A helical minibinder against a Bacillales 4'-phosphopantetheinyl transferase domain-containing protein

Target sequence: MLVGIGVDMIELASLDKMLKRNEIWIIEKVLSKKERDYCMGLQDSELRLVWIAKCFVIKEAAYKAINHLVYEKFNFLNIEFFIDDNGETNIYTSKINLKEEGIILHHSISYTSKNVIAFVTAEKLKEVKTSEN

Starting binder, 79 residues: HYDKENDDFVLFAKAFRIALEMVNAVDPGSEKEEAIMDEAMRLYDEVAKTENAGGPDAPERAQAIIAKIEALKAILENK

Folding the sequences together gives this model.
């Protein structure tokens, strides 16, 4: 059952202009340590810009999808976007144990030369322990 | 989530978004507008410092700083 949805978008040119004013500070406040480590491993400034944008919109979209399920306050760094060992992107948060709650997050990111958009859904699995199969 | 206006997440994201909108309103080559944007970036940094310092009044202080950023944005957009 769908229990949450979030969408968010950022303009790359606007983010680039902000980064040029205070890149280090923005990276430290927007990105978790894990996200910063990945960012700093990217050789191309355009790849770093897109990574920062993806992290920002994923955090906003994920927050919108799940904040009503959480009874604790969030800060911006409590949601993390990362690439796993299989090269697949994932979302983590310390604010809710998704596995114990039976919640699956789905996400999709698309971008053009101008914008990055993230879409996140929260799906709660029905407990079917015995009877239907 | 209506009840979460004072989440650090929400306040930080709001301040960040206001600054993103402002950076598009600055006339390149206007020293006055560049100075307004520089002050907005300083105030945005103060939002983050207020959240890091914490305390019972931190959300109220962050909201007051955000209101100052919104006033600067209005100056840039009302040219």
């Amino acid at each position: 059952m769908l229990v949450g949805i979030g969408v968010d978008m950022i303009e790359l040119a606007s983010l680039d202009k902000m980064l040029k004013r205070n890149e280090i500070w923005i990276i430290e406040k927007v990105l978790s340590k894990k996200e910063r480590d990945y960012c700093m491993g990217l050789q191309d400034s355009e790849l770093r810009l897109v990574w920062i944008a993806k992290c920002f919109v994923i955090k906003e979209a994920a927050y919108k999808a799940i904040n009503h399920l959480v009874y604790e306050k969030f800060n911006f760094l409590n949601i993390e976007f990362f690439i796993d060992d299989n090269g697949e992107t994932n979302i983590y948060t310390s604010k809710i144990n998704l596995k114990e709650e039976g919640i699956i997050l789905h996400h999709s990111i698309s971008y053009t030369s101008k914008n990055v958009i993230a879409f996140v859904t929260a799906e709660k699995l029905k407990e079917v322990k015995t009877s239907e199969n | 989530h209506y009840d979460k206006e004072n989440d650090d997440f929400v306040l930080f994201a709001k301040a960040f978004r206001i600054a993103l909108e402002m950076v598009n309103a600055v006339d390149p080559g206007s020293e006055k507008e560049e100075a307004i944007m520089d002050e907005a970036m300083r105030l945005y940094d103060e939002v983050a410092k207020t959240e890091n310092a914490g305390g019972p009044d931190a959300p109220e202080r962050a909201q007051a700083i955000i209101a100052k950023i919104e006033a600067l944005k209005a100056i840039l957009e009302n040219k």

The site on this transferase domain is largely helical. Binder helix 1 runs from target Y63, F74 and F76, past an acidic pair, D8 and E60, to a nonpolar patch around L15, M18 and F56. Binder helix 2 lies along target R21, W25 and K29. The structures and binding outcomes described here all come from computational prediction, with no experimental measurement. Each variant is made from the running best, initially the starting binder, and compared with it.

1. R17H shortens a helix 1 arginine that forms salt bridges with target D8 and E60, hydrogen bonds to the M9 backbone and rests on F56. Predicted binding is essentially unchanged, and arginine stays. Histidine keeps the contact with target F56 and hydrogen bonds to E60, which may make up for some of the lost ion pairing.

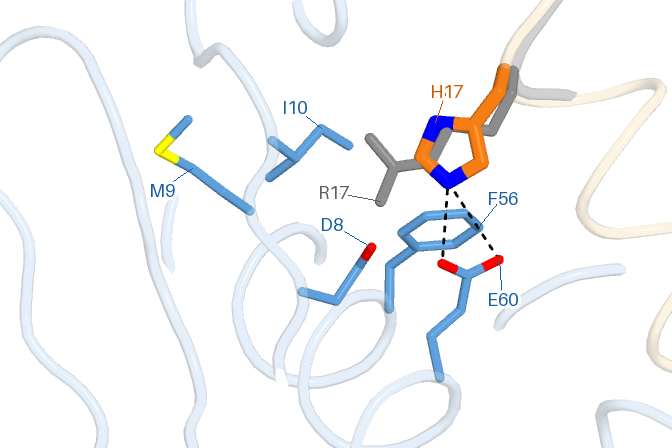
R17H, with the old side chain in gray, the new one in orange, and target D8, M9, F56 and E60 in blue. Only one of the repeated predictions is pictured each time, with dashes for its possible hydrogen bonds; the text counts only contacts that most of the models share.

2. V23F enlarges a helix 1 residue that sits against target S14, K17 and M18. The mutation is expected to hurt. Phenylalanine keeps target K17 and M18 but leaves S14 for R21, while binder M37 loses its own contact with R21. The ring may crowd a space better suited to valine.

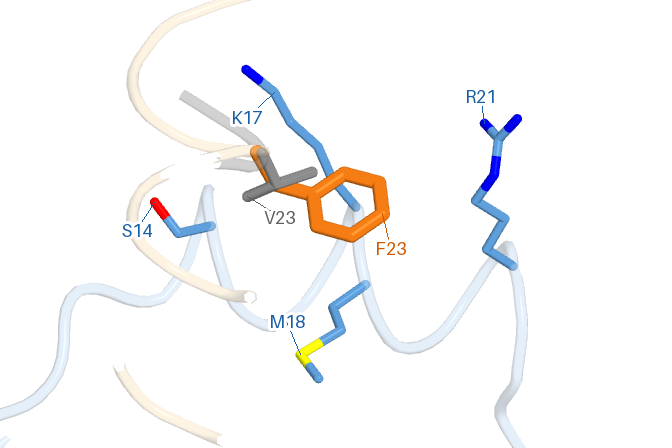
V23F beside target S14, K17, M18 and R21.

3. F9R, F12Y and L20V alter helix 1 together. Binder F9 lies among target K59, E60, Y63 and F74 to F76; binder F12 meets target K29, V30 and F76; and binder L20 covers target I10, S14, L15 and M18. The combination is predicted to diminish binding greatly, and the binder cannot be placed reliably. Adding charge and polarity to a nonpolar face while trimming its leucine is a plausible cause, but no one mutation can be blamed.

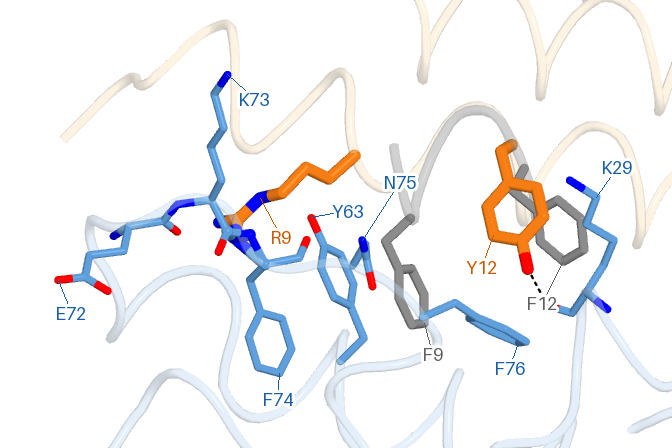
F9R and F12Y with target K29, Y63 and E72 to F76.

4. F16Y adds a hydroxyl to the helix 1 ring that contacts target L15, M18, I26, V30 and F56. This is predicted to diminish binding. Of those partners, tyrosine retains only M18 and F56, suggesting that the hydrophobic patch accommodates a polar tip poorly.

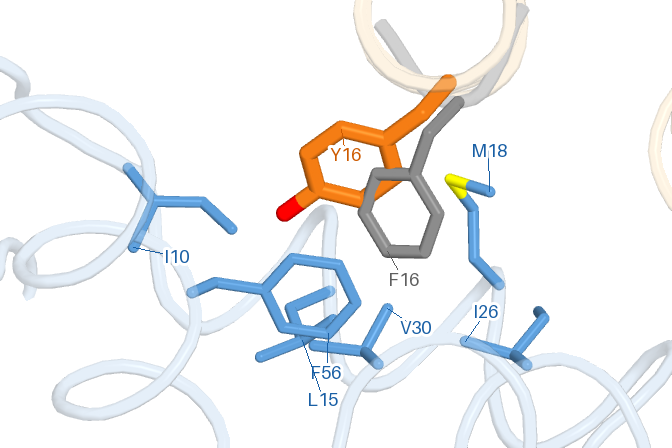
F16Y among target L15, M18, I26, V30 and F56.

5. F16Q, R17N and D38G replace that same ring, the arginine paired with target D8 and E60, and a helix 2 aspartate paired with target R21. Together they are expected to hurt severely. No dependable arrangement of the complex emerges. The combined loss of nonpolar surface and charged partners probably matters, and glycine may also loosen the helix.

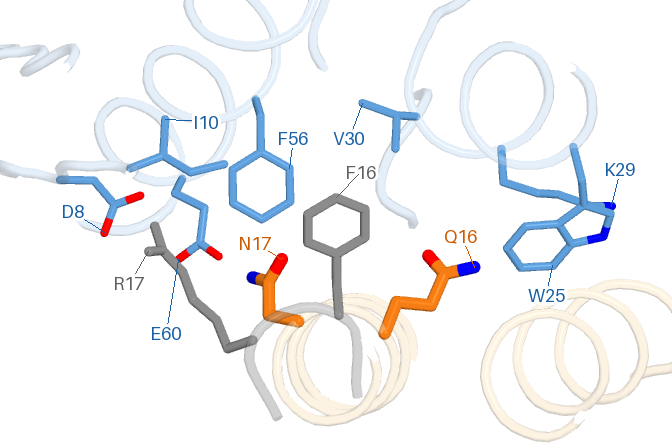
F16Q and R17N, with the variant laid onto the earlier design's pose, near target D8, V30, F56 and E60.

6. D8P changes the binder aspartate at the start of helix 1, which touches target N75. The mutation is predicted to boost binding, and this variant becomes the running best. Proline contacts both target K73 and N75. Its ring is well tolerated in the first turn of a helix and may steady the backbone next to binder F9.

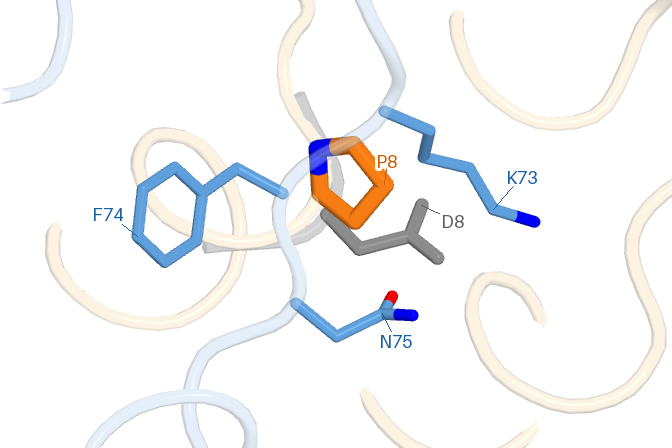
Binder D8P beside target K73, F74 and N75.

7. P8Y, F9N and M41I replace the new proline, its aromatic neighbor (which now also reaches target I79), and a helix 2 methionine lying on target M18 and I26. Predicted binding diminishes sharply. Tyrosine finds no lasting partner, asparagine touches only target N75, and isoleucine shifts to target R21 and N22. Binder residues 7 and 9 both lose their hydrogen bonds to the target F74 backbone. Vacating the aromatic pocket is a likely contributor, though the mutations are not separated.

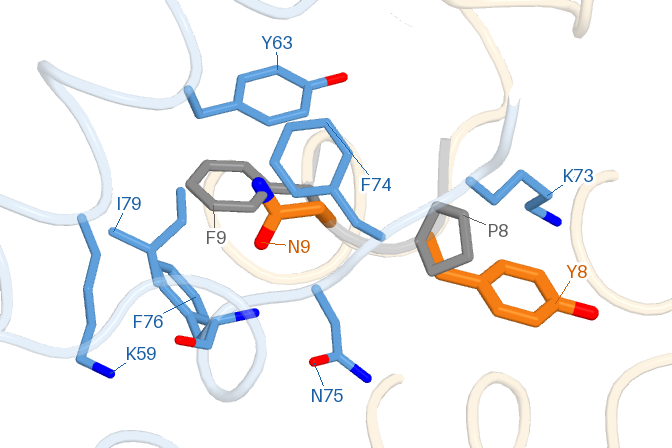
F9N and P8Y with target K59, Y63, K73 to F76 and I79.

8. Y44L exchanges a helix 2 tyrosine that only grazes target K29 and V30. The change is expected to help and is carried forward. Leucine settles against target W25, binder F12 and F16 gain contacts with the same tryptophan, and F16 regains target I26. The smaller side chain appears to let both helices close into one hydrophobic cluster.

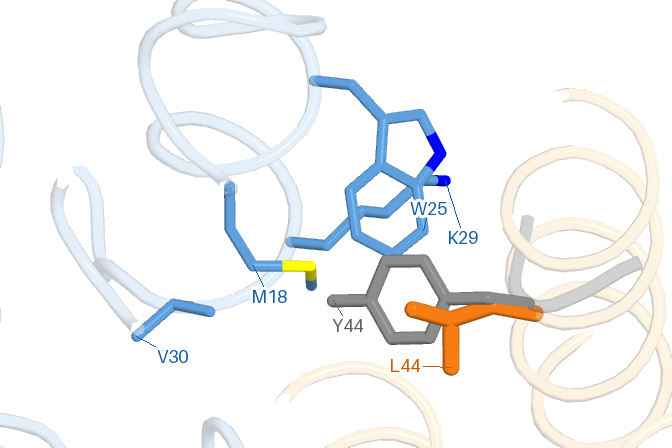
Y44L near target M18, W25, K29 and V30.

9. A25L in helix 1 accompanies E51L and N52E in helix 2. Of the old residues, only E51 consistently meets the target, touching N75 and hydrogen bonding to the F76 backbone. The set is predicted to boost binding, and all three enter the running best. Binder E52 forms a salt bridge with target K29, L51 just brushes target N75, and L25 has no regular partner. The ion pair is an attractive explanation, but its share is unknown.

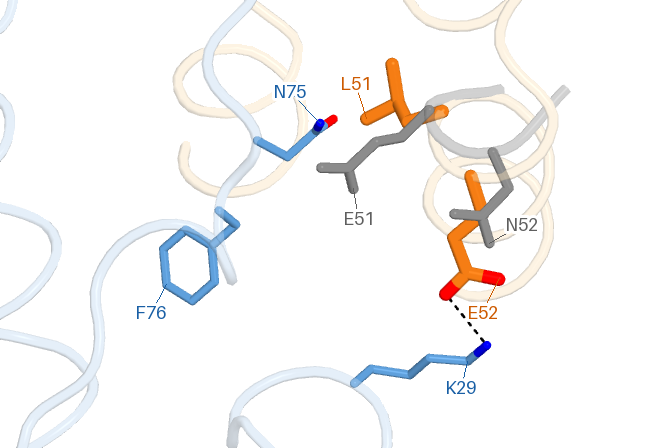
E51L and N52E with target K29, N75 and F76.

10. N24S shortens a helix 1 residue that now hydrogen bonds to target S14 and K17. No appreciable effect is predicted, so asparagine remains. Serine keeps the bond to target S14, which suggests that the one to K17 adds little.

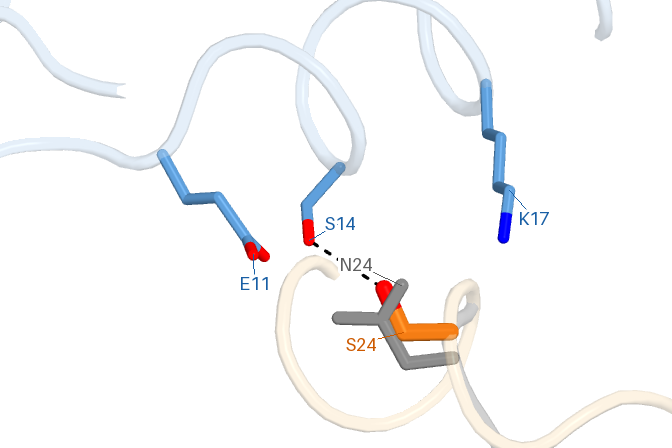
N24S near target E11, S14 and K17.

11. F9V puts a small branched side chain into the pocket formed by target K59, E60, Y63, F74 to F76 and I79. It is expected to hurt. Valine preserves the backbone hydrogen bond with target F74 but no longer reaches K59, E60 or I79, and binder D7 loses its hold on F74. The pocket is probably underfilled.

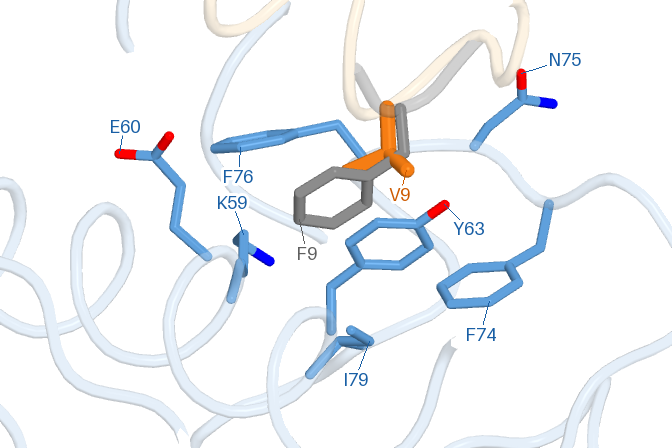
F9V among target K59, E60, Y63, F74, F76 and I79.

12. A19L enlarges a helix 1 alanine that touches target M18. Binding is predicted to stay level, and the mutation is not kept. Leucine meets the same methionine while binder L20 loses contact with it, so one contact may simply replace another.

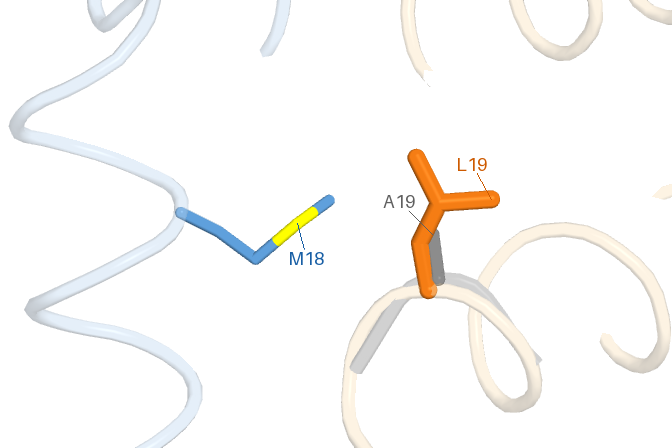
A19L beside target M18.

13. F9Y adds a hydroxyl to the binder ring enclosed by target K59, E60, Y63 and their neighbors. The prediction is diminished binding. Tyrosine hydrogen bonds to the backbone of target K59 and E60, but its packing against K59 and I79 disappears, as does the salt bridge from binder R17 to target E60. The new bonds apparently do not repay the cost of burying a hydroxyl and disturbing the pocket.

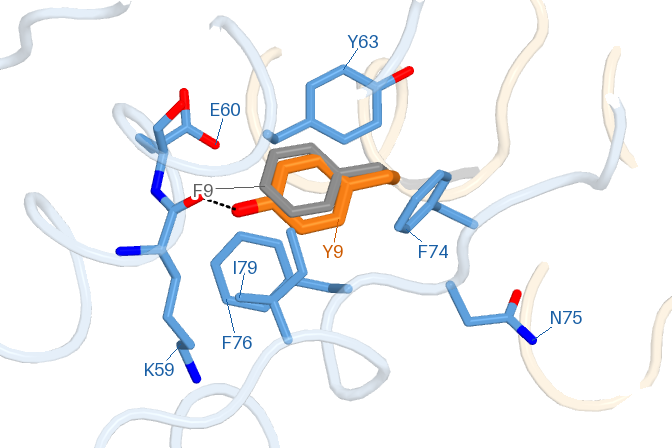
F9Y among target K59, E60, Y63, F74, F76 and I79.

14. Y2Q replaces a tyrosine in the binder's N-terminal loop that leans on target E72 and K73. It is expected neither to help nor to hurt, and tyrosine stays. Glutamine only skims target Y71, E72 and K73, while binder D7 picks up K73. The ring's contacts seem dispensable.

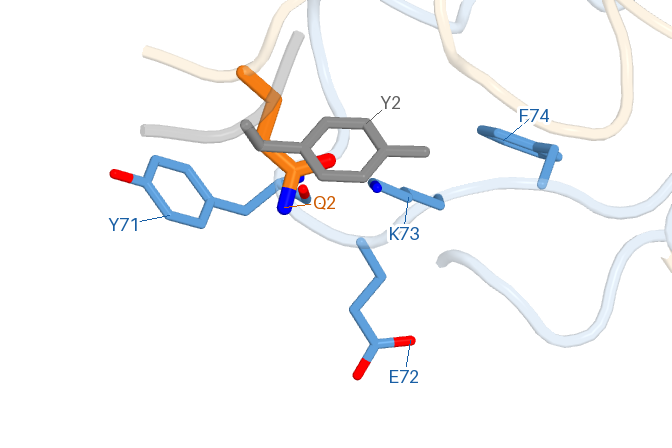
Y2Q beside target Y71 to F74.

15. F9M, L44Y and L51Q replace the pocket phenylalanine, the leucine on target W25 and the leucine at the fringe of target N75. This variant is predicted to diminish binding. Methionine keeps the pocket contacts except target E60, and glutamine has no stable partner. Tyrosine touches target W25 and I26, but binder F12 and F16 lose W25. Undoing the mutation of variant 8 plausibly contributes, so methionine cannot be judged on its own.

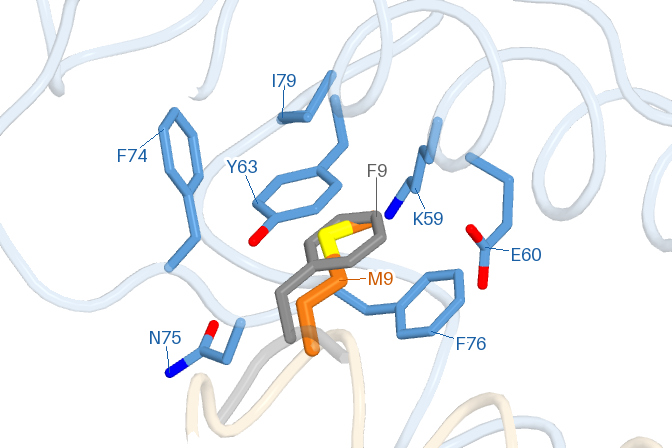
F9M among target K59, E60, Y63, F74, F76 and I79.

16. Y2I places an aliphatic side chain where the loop tyrosine contacts target E72 and K73. Predicted binding holds steady, as does the running best. Isoleucine lies against target Y71 instead, perhaps an even trade at the edge of the site.

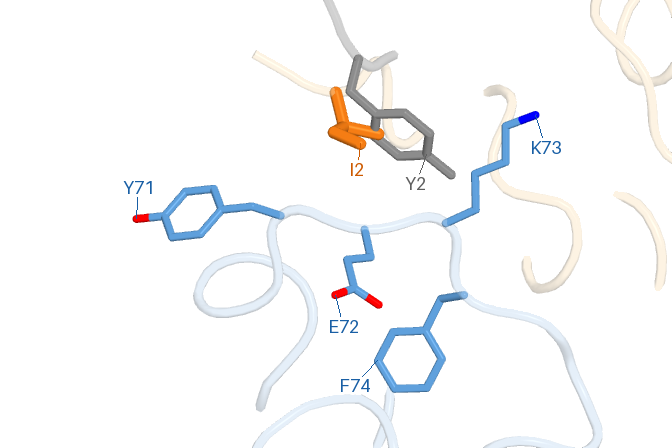
Y2I beside target Y71 to F74.

17. Y2K swaps the same tyrosine, over target E72 and K73, for a positive charge. The expected effect is neutral, and lysine is not adopted. It hydrogen bonds to the backbone of target V70 and E72. With such different side chains faring alike, this position seems to have little chemical preference.

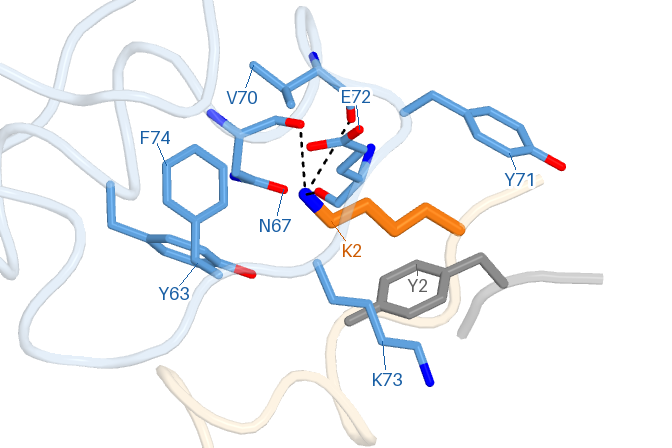
Y2K near target Y63, N67 and V70 to F74.

18. A19V introduces branching at the alanine facing target M18. Little change in binding is predicted, and alanine is retained. Valine touches only that methionine, and binder M41 gains target R21. As with leucine, the extra bulk finds no new partner, which may explain the indifference.

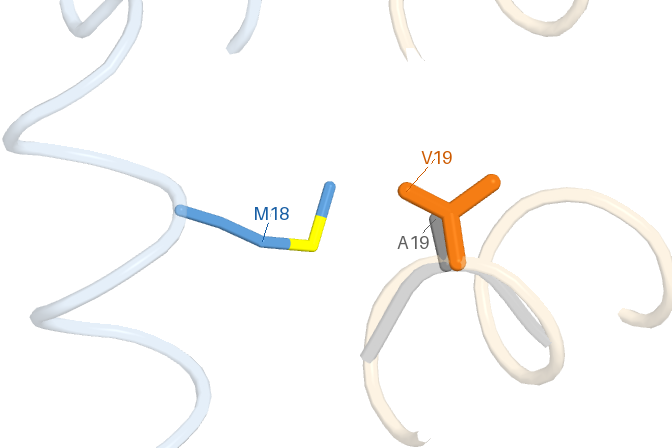
A19V beside target M18.

19. M41D turns the helix 2 methionine on target M18 into a short acidic residue. The variant is predicted to bind about as well as the running best and does not replace it. Aspartate forms a salt bridge with target R21 and a hydrogen bond with N22, while binder E34 loses a backbone hydrogen bond to R21. The polar gains may roughly balance that loss and the missing methionine contact.

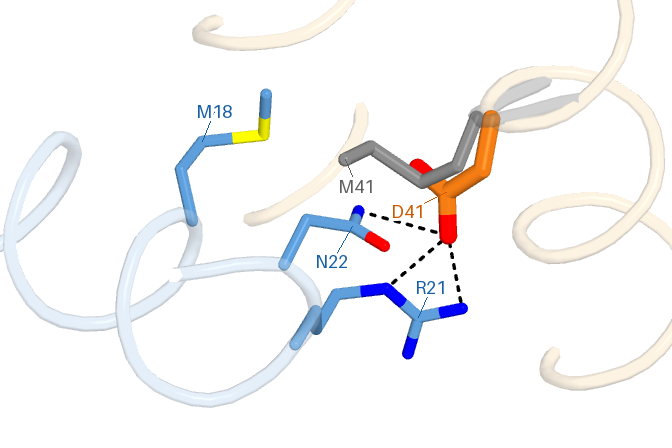
M41D with target M18, R21 and N22.

The overall best is variant 9, which carries D8P, A25L, Y44L, E51L and N52E. Together these mutations are predicted to boost binding greatly over the start, and the interface is modelled with confidence.

Final binder: HYDKENDPFVLFAKAFRIALEMVNLVDPGSEKEEAIMDEAMRLLDEVAKTLEAGGPDAPERAQAIIAKIEALKAILENK

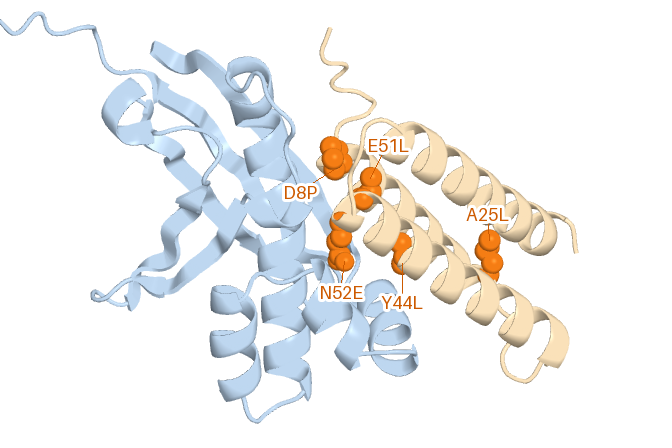
The final complex, with the target in pale blue, the binder in pale orange and the side chains that differ from the start as orange spheres.

The predictions favor a binder anchored by two phenylalanines on helix 1. F9 fills the pocket beside target Y63 and F76, and F16 covers the patch around target M18, V30 and F56. Binder F12 and L20 extend this nonpolar face, although neither is tested alone. Proline is favored at position 8, as is leucine at 44, where it joins binder F12 and F16 around target W25.

Around this core, the favored design pairs binder R17 with target D8 and E60, binder E34 and D38 with target R21, and binder E52 with target K29. Histidine serves about equally at 17, and E52 is supported only in company with L25 and L51. Binder positions 2, 19, 24 and 41 tolerate the single substitutions tried, with no predicted gain. The predictions argue against tyrosine at 9 or 16, a small side chain at 9, a bulky ring at 23 or 44, and combinations that make the central hydrophobic face polar.